The binder covered a surface of 3-hydroxyacyl-[acyl-carrier-protein] dehydratase where an exposed strand edge lay beside a largely hydrophobic patch, formed by the start of a helix and neighbouring strand and loop residues. All structures and binding outcomes described here were predicted by computation, and none was measured.

Target sequence: MVLKDFYKVLSEEKTGDAKYNIRILVNANHEVFEGHFPGNPIMPGVCMIQIIKELTESITKSSLMIQTLTNVKFMALINPETNPELRLELDITTTEDDLVKVKNTTYFNDTVALKLSNMYKKL

Starting minibinder, 88 residues: DLELKKGENVLLLVKFNLDTGKFDVQIVIEEDKTGKERVLLDKQFENLSALKQGMKDFVDYMEKQGANIALMQFLHQLMSLVLIWEHQ

Folding the sequences together gives this model.
């Protein structure tokens, strides 16, 4: 899935050896939110997974295929009209030549909205 | 239990086996303070088509049983996750 004009990266900061802190701004006017949900826009979980994948591809300079979604924990709904700026902490580890492991915590302000671990295969 | 309460989170595990093409899915509600879990779904699907239909059937079932609005919002998010594999 390709998310055209869905978000933009405001900043990317490497905070440790394999750790990154990324701020994004979500386009609350994106057509995705017209159907999800009328009058109450909520960030779809699949869009968050795609954003995390795209950021990981950019950082690792690799094309990735998702293999496992591990322990995806939805902790709060994200309304992009009220909270369009998200902060993503990424911990990116390459375990074998073909495997990339990512841990993410996504915030709006001080609220944890999502925690997940993904396993990708490099293409 | 059909009610997502304050202090509870929806946890999802989906594992795709590249060799067999099968999907293992668990959906769990976890209480923040205690870490206590209750399993809503624990099932293997033979392929992506079965996964898509199974997730739709599960969400429809939970709605018919009277799951509250908070839980249904998260379940609809989870149903959308199968789309990630369609675009790979």
């Amino acid at each position: 899935m390709v998310l055209k004009d869905f978000y933009k990266v405001l900043s990317e900061e490497k905070t440790g050896d394999a750790k990154y802190n990324i701020r994004i701004l979500v386009n609350a006017n994106h057509e995705v939110f017209e159907g999800h949900f009328p009058g109450n826009p909520i960030m779809p979980g699949v869009c968050m997974i795609q954003i995390i994948k795209e950021l990981t591809e950019s950082i690792t300079k690799s094309s990735l295929m998702i293999q496992t979604l591990t322990n995806v924990k939805f902790m709060a709904l994200i309304n992009p009209e009220t909270n369009p700026e998200l902060r993503l902490e990424l911990d990116i580890t390459t375990t074998e030549d073909d495997l990339v492991k990512v841990k993410n915590t996504t915030y709006f302000n001080d609220t944890v909205a999502l925690k997940l671990s993904n396993m990708y295969k490099k293409l | 239990d059909l009610e997502l309460k304050k202090g509870e989170n929806v946890l999802l595990l989906v594992k795709f086996n590249l060799d067999t093409g099968k999907f293992d899915v668990q959906i769990v509600i976890e209480e923040d303070k205690t870490g206590k879990e209750r399993v809503l779904l624990d099932k293997q699907f033979e392929n992506l088509s079965a996964l898509k239909q199974g997730m739709k059937d599960f969400v429809d079932y939970m709605e018919k049983q009277g799951a509250n609005i908070a839980l249904m919002q998260f379940l609809h998010q989870l149903m959308s996750l199968v789309l990630i594999w369609e675009h790979q």

The binder's first strand paired with the target's edge through backbone hydrogen bonds between target Q67 and V72. Its second helix lay across the adjoining patch, including target V46, I49, I66, L69 and F74. Each variant was made from, and compared with, the current lead, initially the starting design. Changed positions always refer to the binder.

The first variant changed L to S at position 81, where the helix leucine had rested against target G45, V46 and F74. The serine form was predicted to grip the target more tightly and became the current lead. Serine only grazed the patch, but binder S80 gained a hydrogen bond to the backbone of target V46, suggesting that a smaller side chain let the helix settle better.

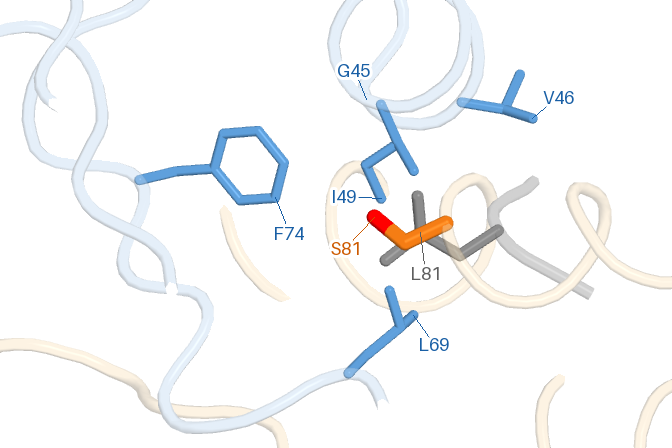
L to S at position 81, with the old side chain gray, the new one orange, and target G45, V46, I49, L69 and F74 blue. Here and below, any dashes link polar atoms that lie close in one sampled model; only those that persist from model to model count as bonds in the text.

The next variant combined Q to Y at position 77 with S to F at position 80. The glutamine had hydrogen-bonded to the target backbone at M43, and the serine at G45 and V46. The pair was a heavy loser for predicted binding. Both rings met target H36, the binder shifted, and its L12 lost a backbone bond to target V72. The added bulk probably displaced the helix, though neither change was tested alone.

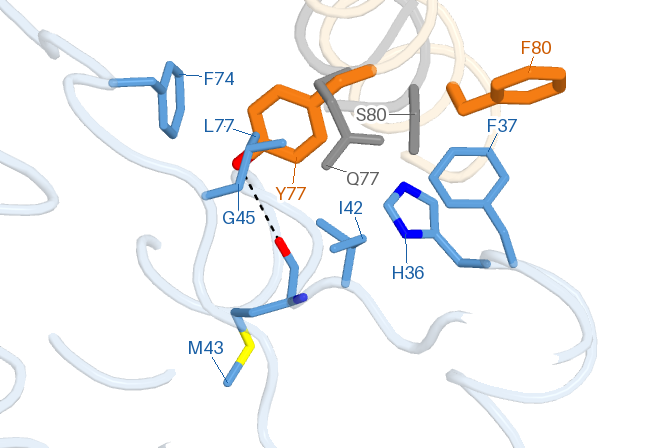
Q to Y at position 77 and S to F at position 80 near target H36 and F37, with the old binder overlaid on the new pose.

I to M at position 84 replaced a side chain nestled among target V46, I49, Q50 and I66. With this change, the binder was expected to bind more loosely. Methionine reached only target M1 and V46, and strand bonds to target Q67 and L69 disappeared. The branched isoleucine may have anchored the helix better than a flexible chain could.

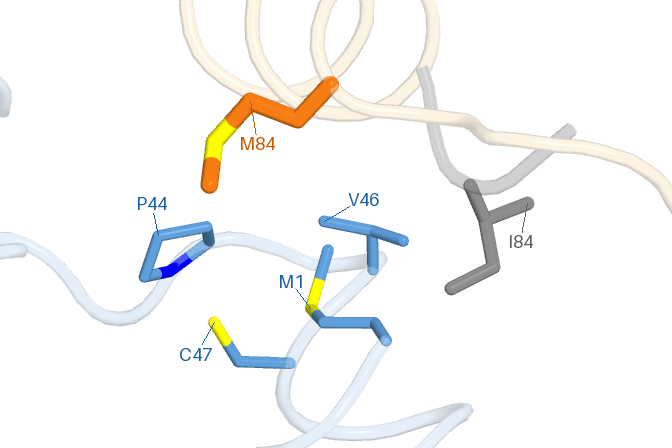
I to M at position 84 near target M1 and V46, with the old binder overlaid on the new pose.

S to W at position 81 altered the serine that skimmed the hydrophobic patch. The tryptophan form was modelled as gripping less tightly. Its ring contacted target I49, L69, V72 and F74, but binder F16 lost its backbone bond to target Q67. Filling this space apparently came at the expense of the fit elsewhere.

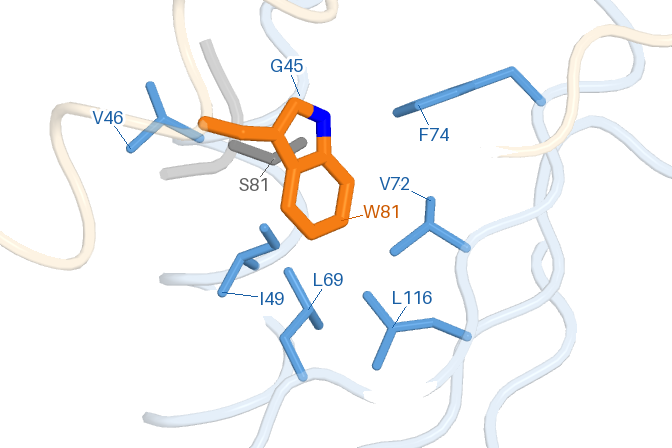
S to W at position 81, with target I49, L69, V72 and F74.

L to Y at position 78, where leucine had leaned on target F74, was a loser for computed binding. Tyrosine kept that contact and hydrogen-bonded to the same residue's backbone, but the binder moved, its L12 pairing with target F74 instead of V72. The larger side chain seemed to force the strand out of register.

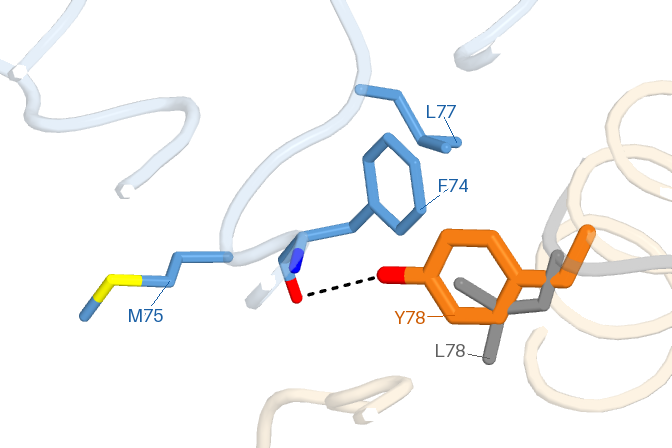
L to Y at position 78 near target F74 and M75, with the old binder overlaid on the new pose.

I to Y at position 84 again replaced the isoleucine touching target V46, I49, Q50 and I66. With tyrosine in place, the binder was predicted to bind more loosely. Of those contacts only V46 remained, and binder V14 switched its backbone bond from target L69 to T70. Like methionine, the ring probably matched the site's shape poorly.

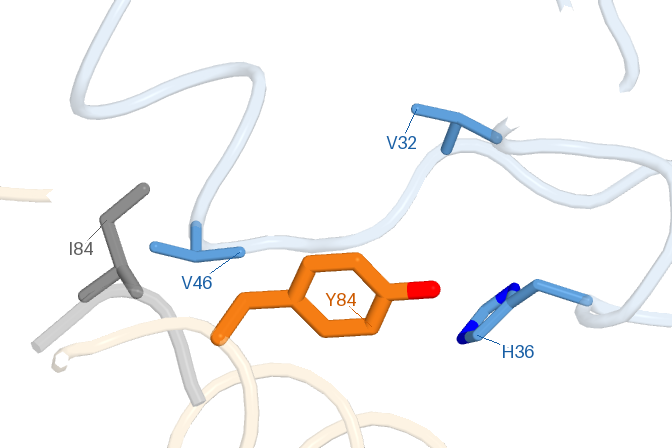
I to Y at position 84 near target V32, H36 and V46, with the old binder overlaid on the new pose.

Q to M at position 77 removed a glutamine that bonded to the backbone of target M43 and touched target F74 and L77. The methionine form was predicted to grip about as tightly and was not retained. It kept the nonpolar contacts and added target I42 and P44, perhaps offsetting the lost hydrogen bond.

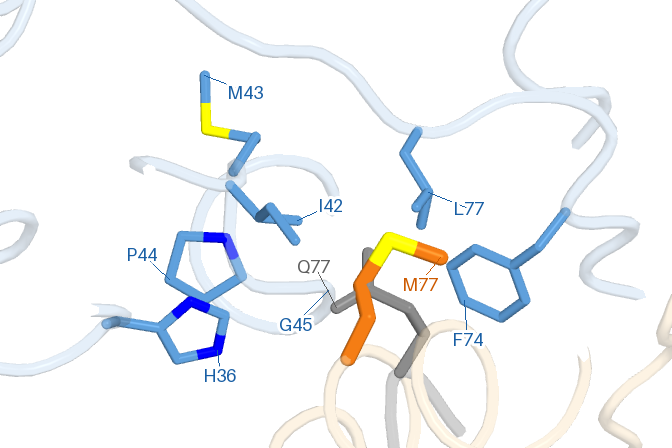
Q to M at position 77, with target I42, M43, P44 and F74.

L to V at position 11 came with L to E at position 18; the leucines had touched target K73 and K121, respectively. This pair was a winner for predicted binding and became the current lead. Valine contacted target N71 and K73, while glutamate formed a hydrogen bond with target Q67 and a salt bridge with target K121. Charge pairing was a plausible cause, but the valine's contribution could not be separated.

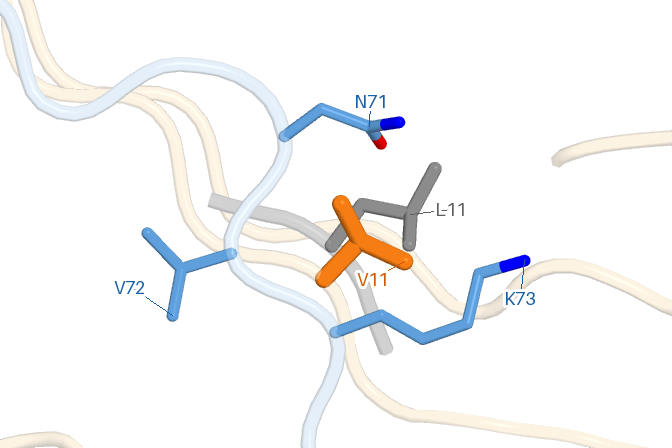
L to V at position 11, with target N71, V72 and K73.

Another variant changed N to Y at position 9, which lay against target K73, and K to R at position 15, which brushed target Q67 and T68. With both changes, the binder was expected to bind much as before, and the current lead stood. Tyrosine also reached target M75, apparently to little effect, while arginine stayed at the margin.

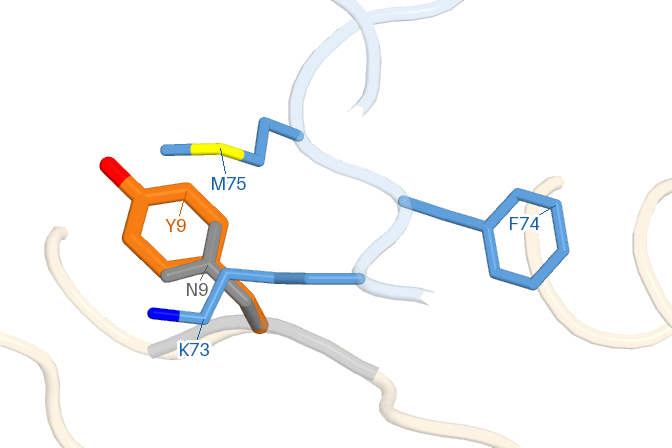
N to Y at position 9, with target K73, F74 and M75.

N to I at position 9 was then combined with I to Q at position 84. The asparagine had touched target K73, and the isoleucine target I49, Q50 and I66. This form was predicted to grip far less tightly and could not be placed reliably on the target. A polar amide in the mostly hydrophobic site was a likely cause, although position 9 may have contributed.

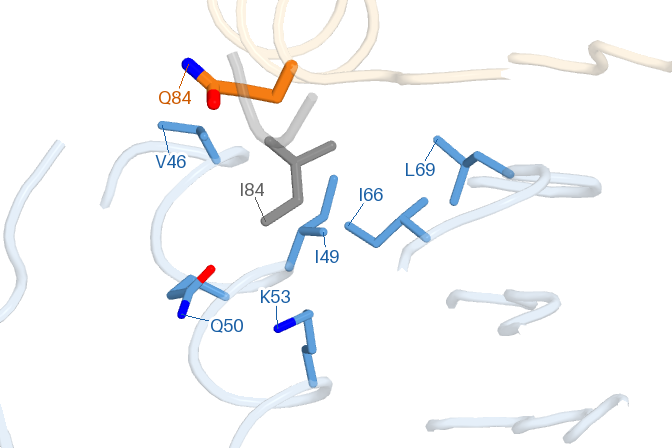
I to Q at position 84, with target I49, Q50 and I66.

L to R at position 12 altered a residue whose backbone paired with target N71 and V72. It was a heavy loser for modelled binding. Arginine kept only the bond to V72, and binder F16 lost its bond to target Q67. A long, charged side chain near the hydrophobic patch presumably disturbed the strand pairing.

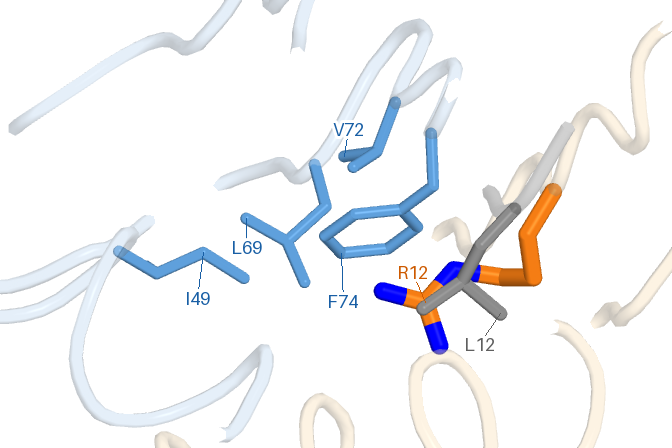
L to R at position 12, with target I49, L69, V72 and F74.

F to H at position 74 replaced the binder ring lying against target F74, M75, A76 and L77. With histidine there, the binder was predicted to bind far more loosely, and no dependable arrangement of the complex emerged. The smaller, more polar ring probably could not sustain this nonpolar contact.

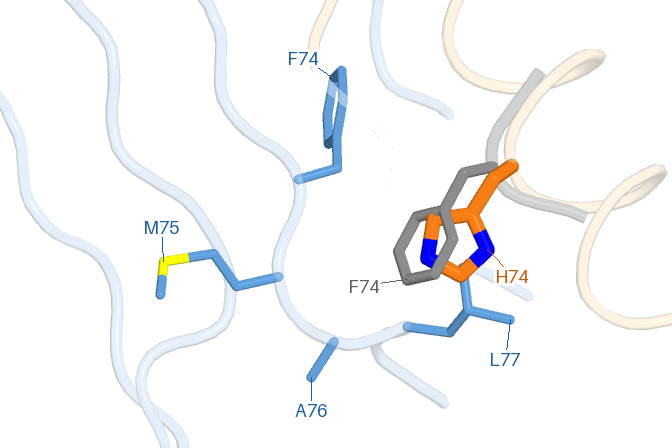
F to H at binder position 74, with target F74, M75, A76 and L77.

L to R at position 13 changed a leucine in only glancing contact with target L69 and N71. The arginine form was predicted to grip far more tightly and became the current lead. Arginine lay along target T70 and hydrogen-bonded to target N71. Neighbouring side chains on a strand point to opposite faces, which may explain why arginine found polar partners here but was poorly tolerated at position 12.

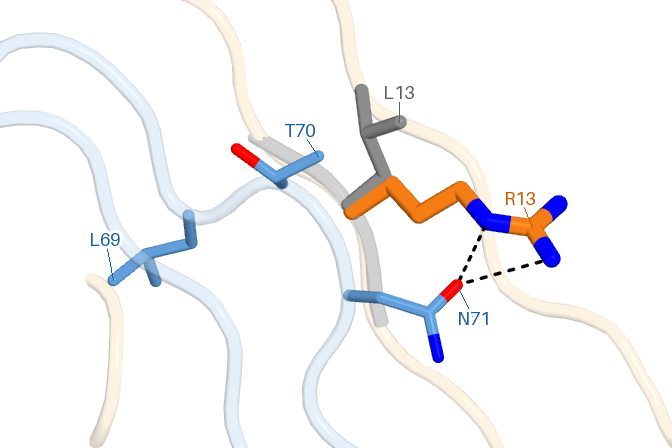
L to R at position 13, with target L69, T70 and N71.

V to Q at position 11 accompanied Q to V at position 88. The valine had touched target K73, while the terminal glutamine had met target M65 and bonded to the backbone of target I66. The pair was a loser for predicted binding. Binder Q11 gained a hydrogen bond to target N71, but V88 made no lasting contact, a loss that may have outweighed the gain.

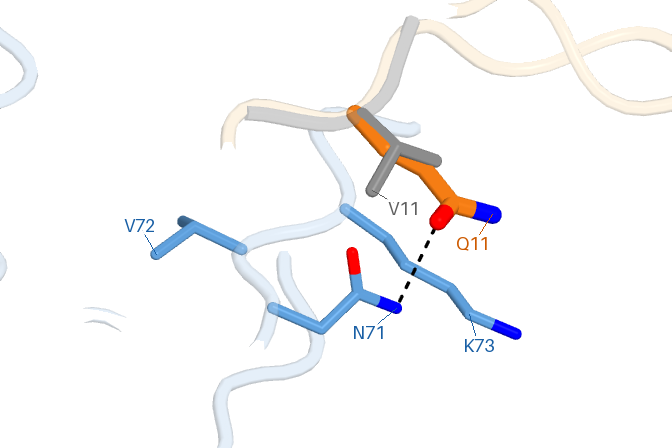
V to Q at position 11, with target N71, V72 and K73.

L to A at position 78 was paired with W to F at position 85. The leucine had touched target F74, and the tryptophan target I66 and L69, with a hydrogen bond to the I66 backbone. With both changes, the binder was expected to bind more tightly, and it became the current lead. The smaller residues kept those partners without the hydrogen bond, and binder I84 gained contact with target V46 and L69. Together they may have let the helix seat more closely.

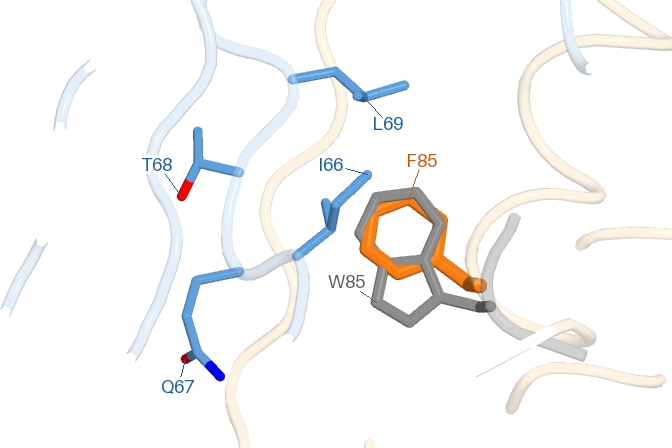
W to F at position 85, with target I66 and L69.

V to W at position 10 came with Q to L at position 73. The valine's backbone had paired with target F74, and the glutamine had touched target L77. This form was modelled as gripping less tightly. Both interactions survived, and with gains as well as losses elsewhere, the contacts offered no clear explanation.

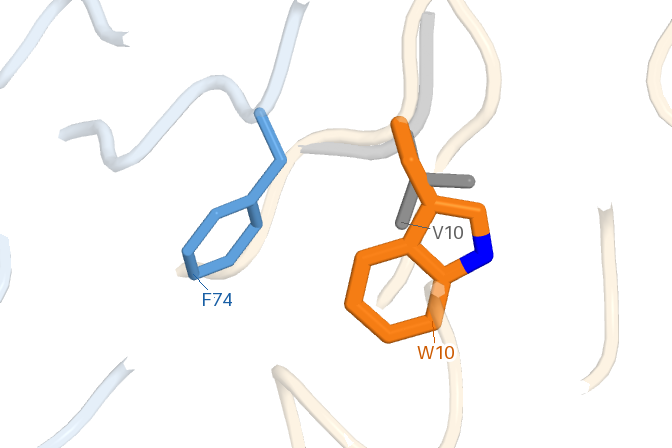
V to W at position 10, with target F74.

S to Y at position 81 was joined by Q to L at position 88, replacing the serine that skimmed the patch and the glutamine bonded to target I66. The combination was a loser for computed binding. Tyrosine reached target G45, I49, V72, F74 and L114, but binder I84 lost target V46, Q50 and L69. Leucine touched target M65 and I66 without the hydrogen bond. Crowding, the missing bond or both could have been responsible.

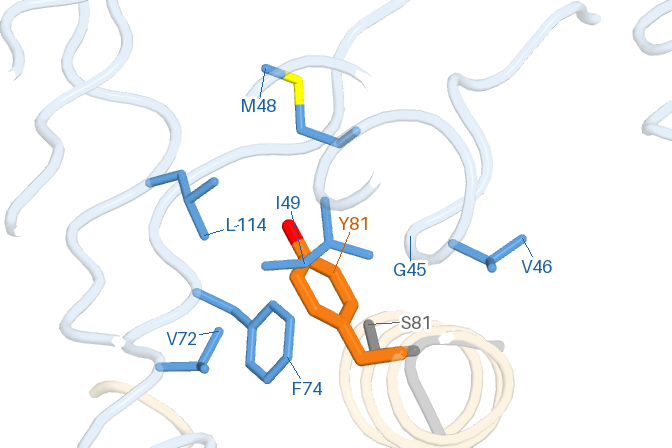
S to Y at position 81, with target I49, V72, F74 and L114.

E to G at position 30 removed a second-strand glutamate that formed a salt bridge with target K73. With glycine there, the binder was predicted to bind about as before, and the change was not kept. Glycine had no persistent contact with the target, so the salt bridge probably contributed little.

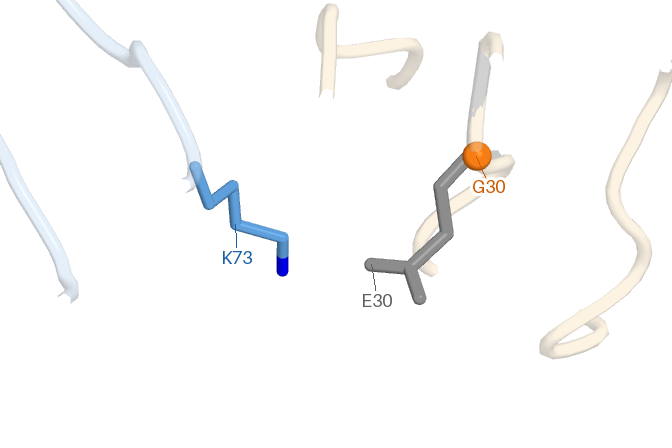
E to G at position 30, with target K73.

The best design overall carried V11, R13, E18, A78, S81 and F85. It had a confidently modelled interface and was predicted to bind far better than the starting design.

Final sequence: DLELKKGENVVLRVKFNEDTGKFDVQIVIEEDKTGKERVLLDKQFENLSALKQGMKDFVDYMEKQGANIALMQFLHQAMSSVLIFEHQ

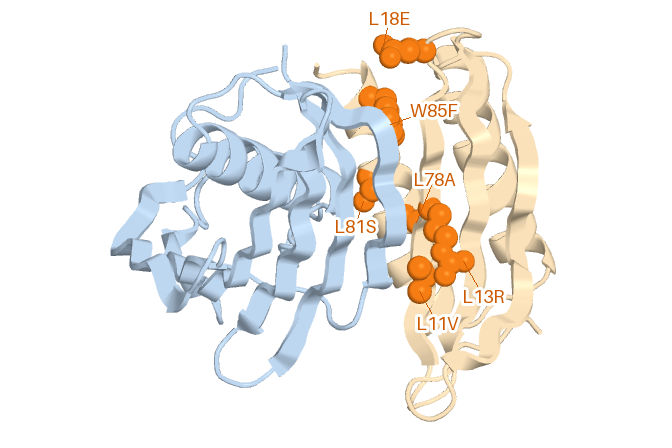
The final complex, with the target pale blue, the binder pale orange and side chains that differ from the start as orange spheres.

Taken together, the predictions favored a binder strand held in register with the target's edge through the backbone at positions 10, 12, 14 and 16. They preferred leucine to arginine at position 12, but arginine at position 13, beside target T70 and N71. Glutamate at position 18, facing target K121, was favored together with valine at position 11, whereas the salt bridge from position 30 appeared dispensable.

On the binder's helix, the predictions favored phenylalanine at position 74 and branched, hydrophobic isoleucine at position 84 as anchors, with a small residue at position 81 and, as a pair, alanine at 78 and phenylalanine at 85. Position 77 accepted glutamine or methionine, and glutamine at position 88 seemed worth keeping, although it was never changed alone. The changes to avoid were those that replaced the anchors or put large rings at positions 78 or 81, or at 77 and 80 together, where new local contacts came with poorer strand pairing or helix packing.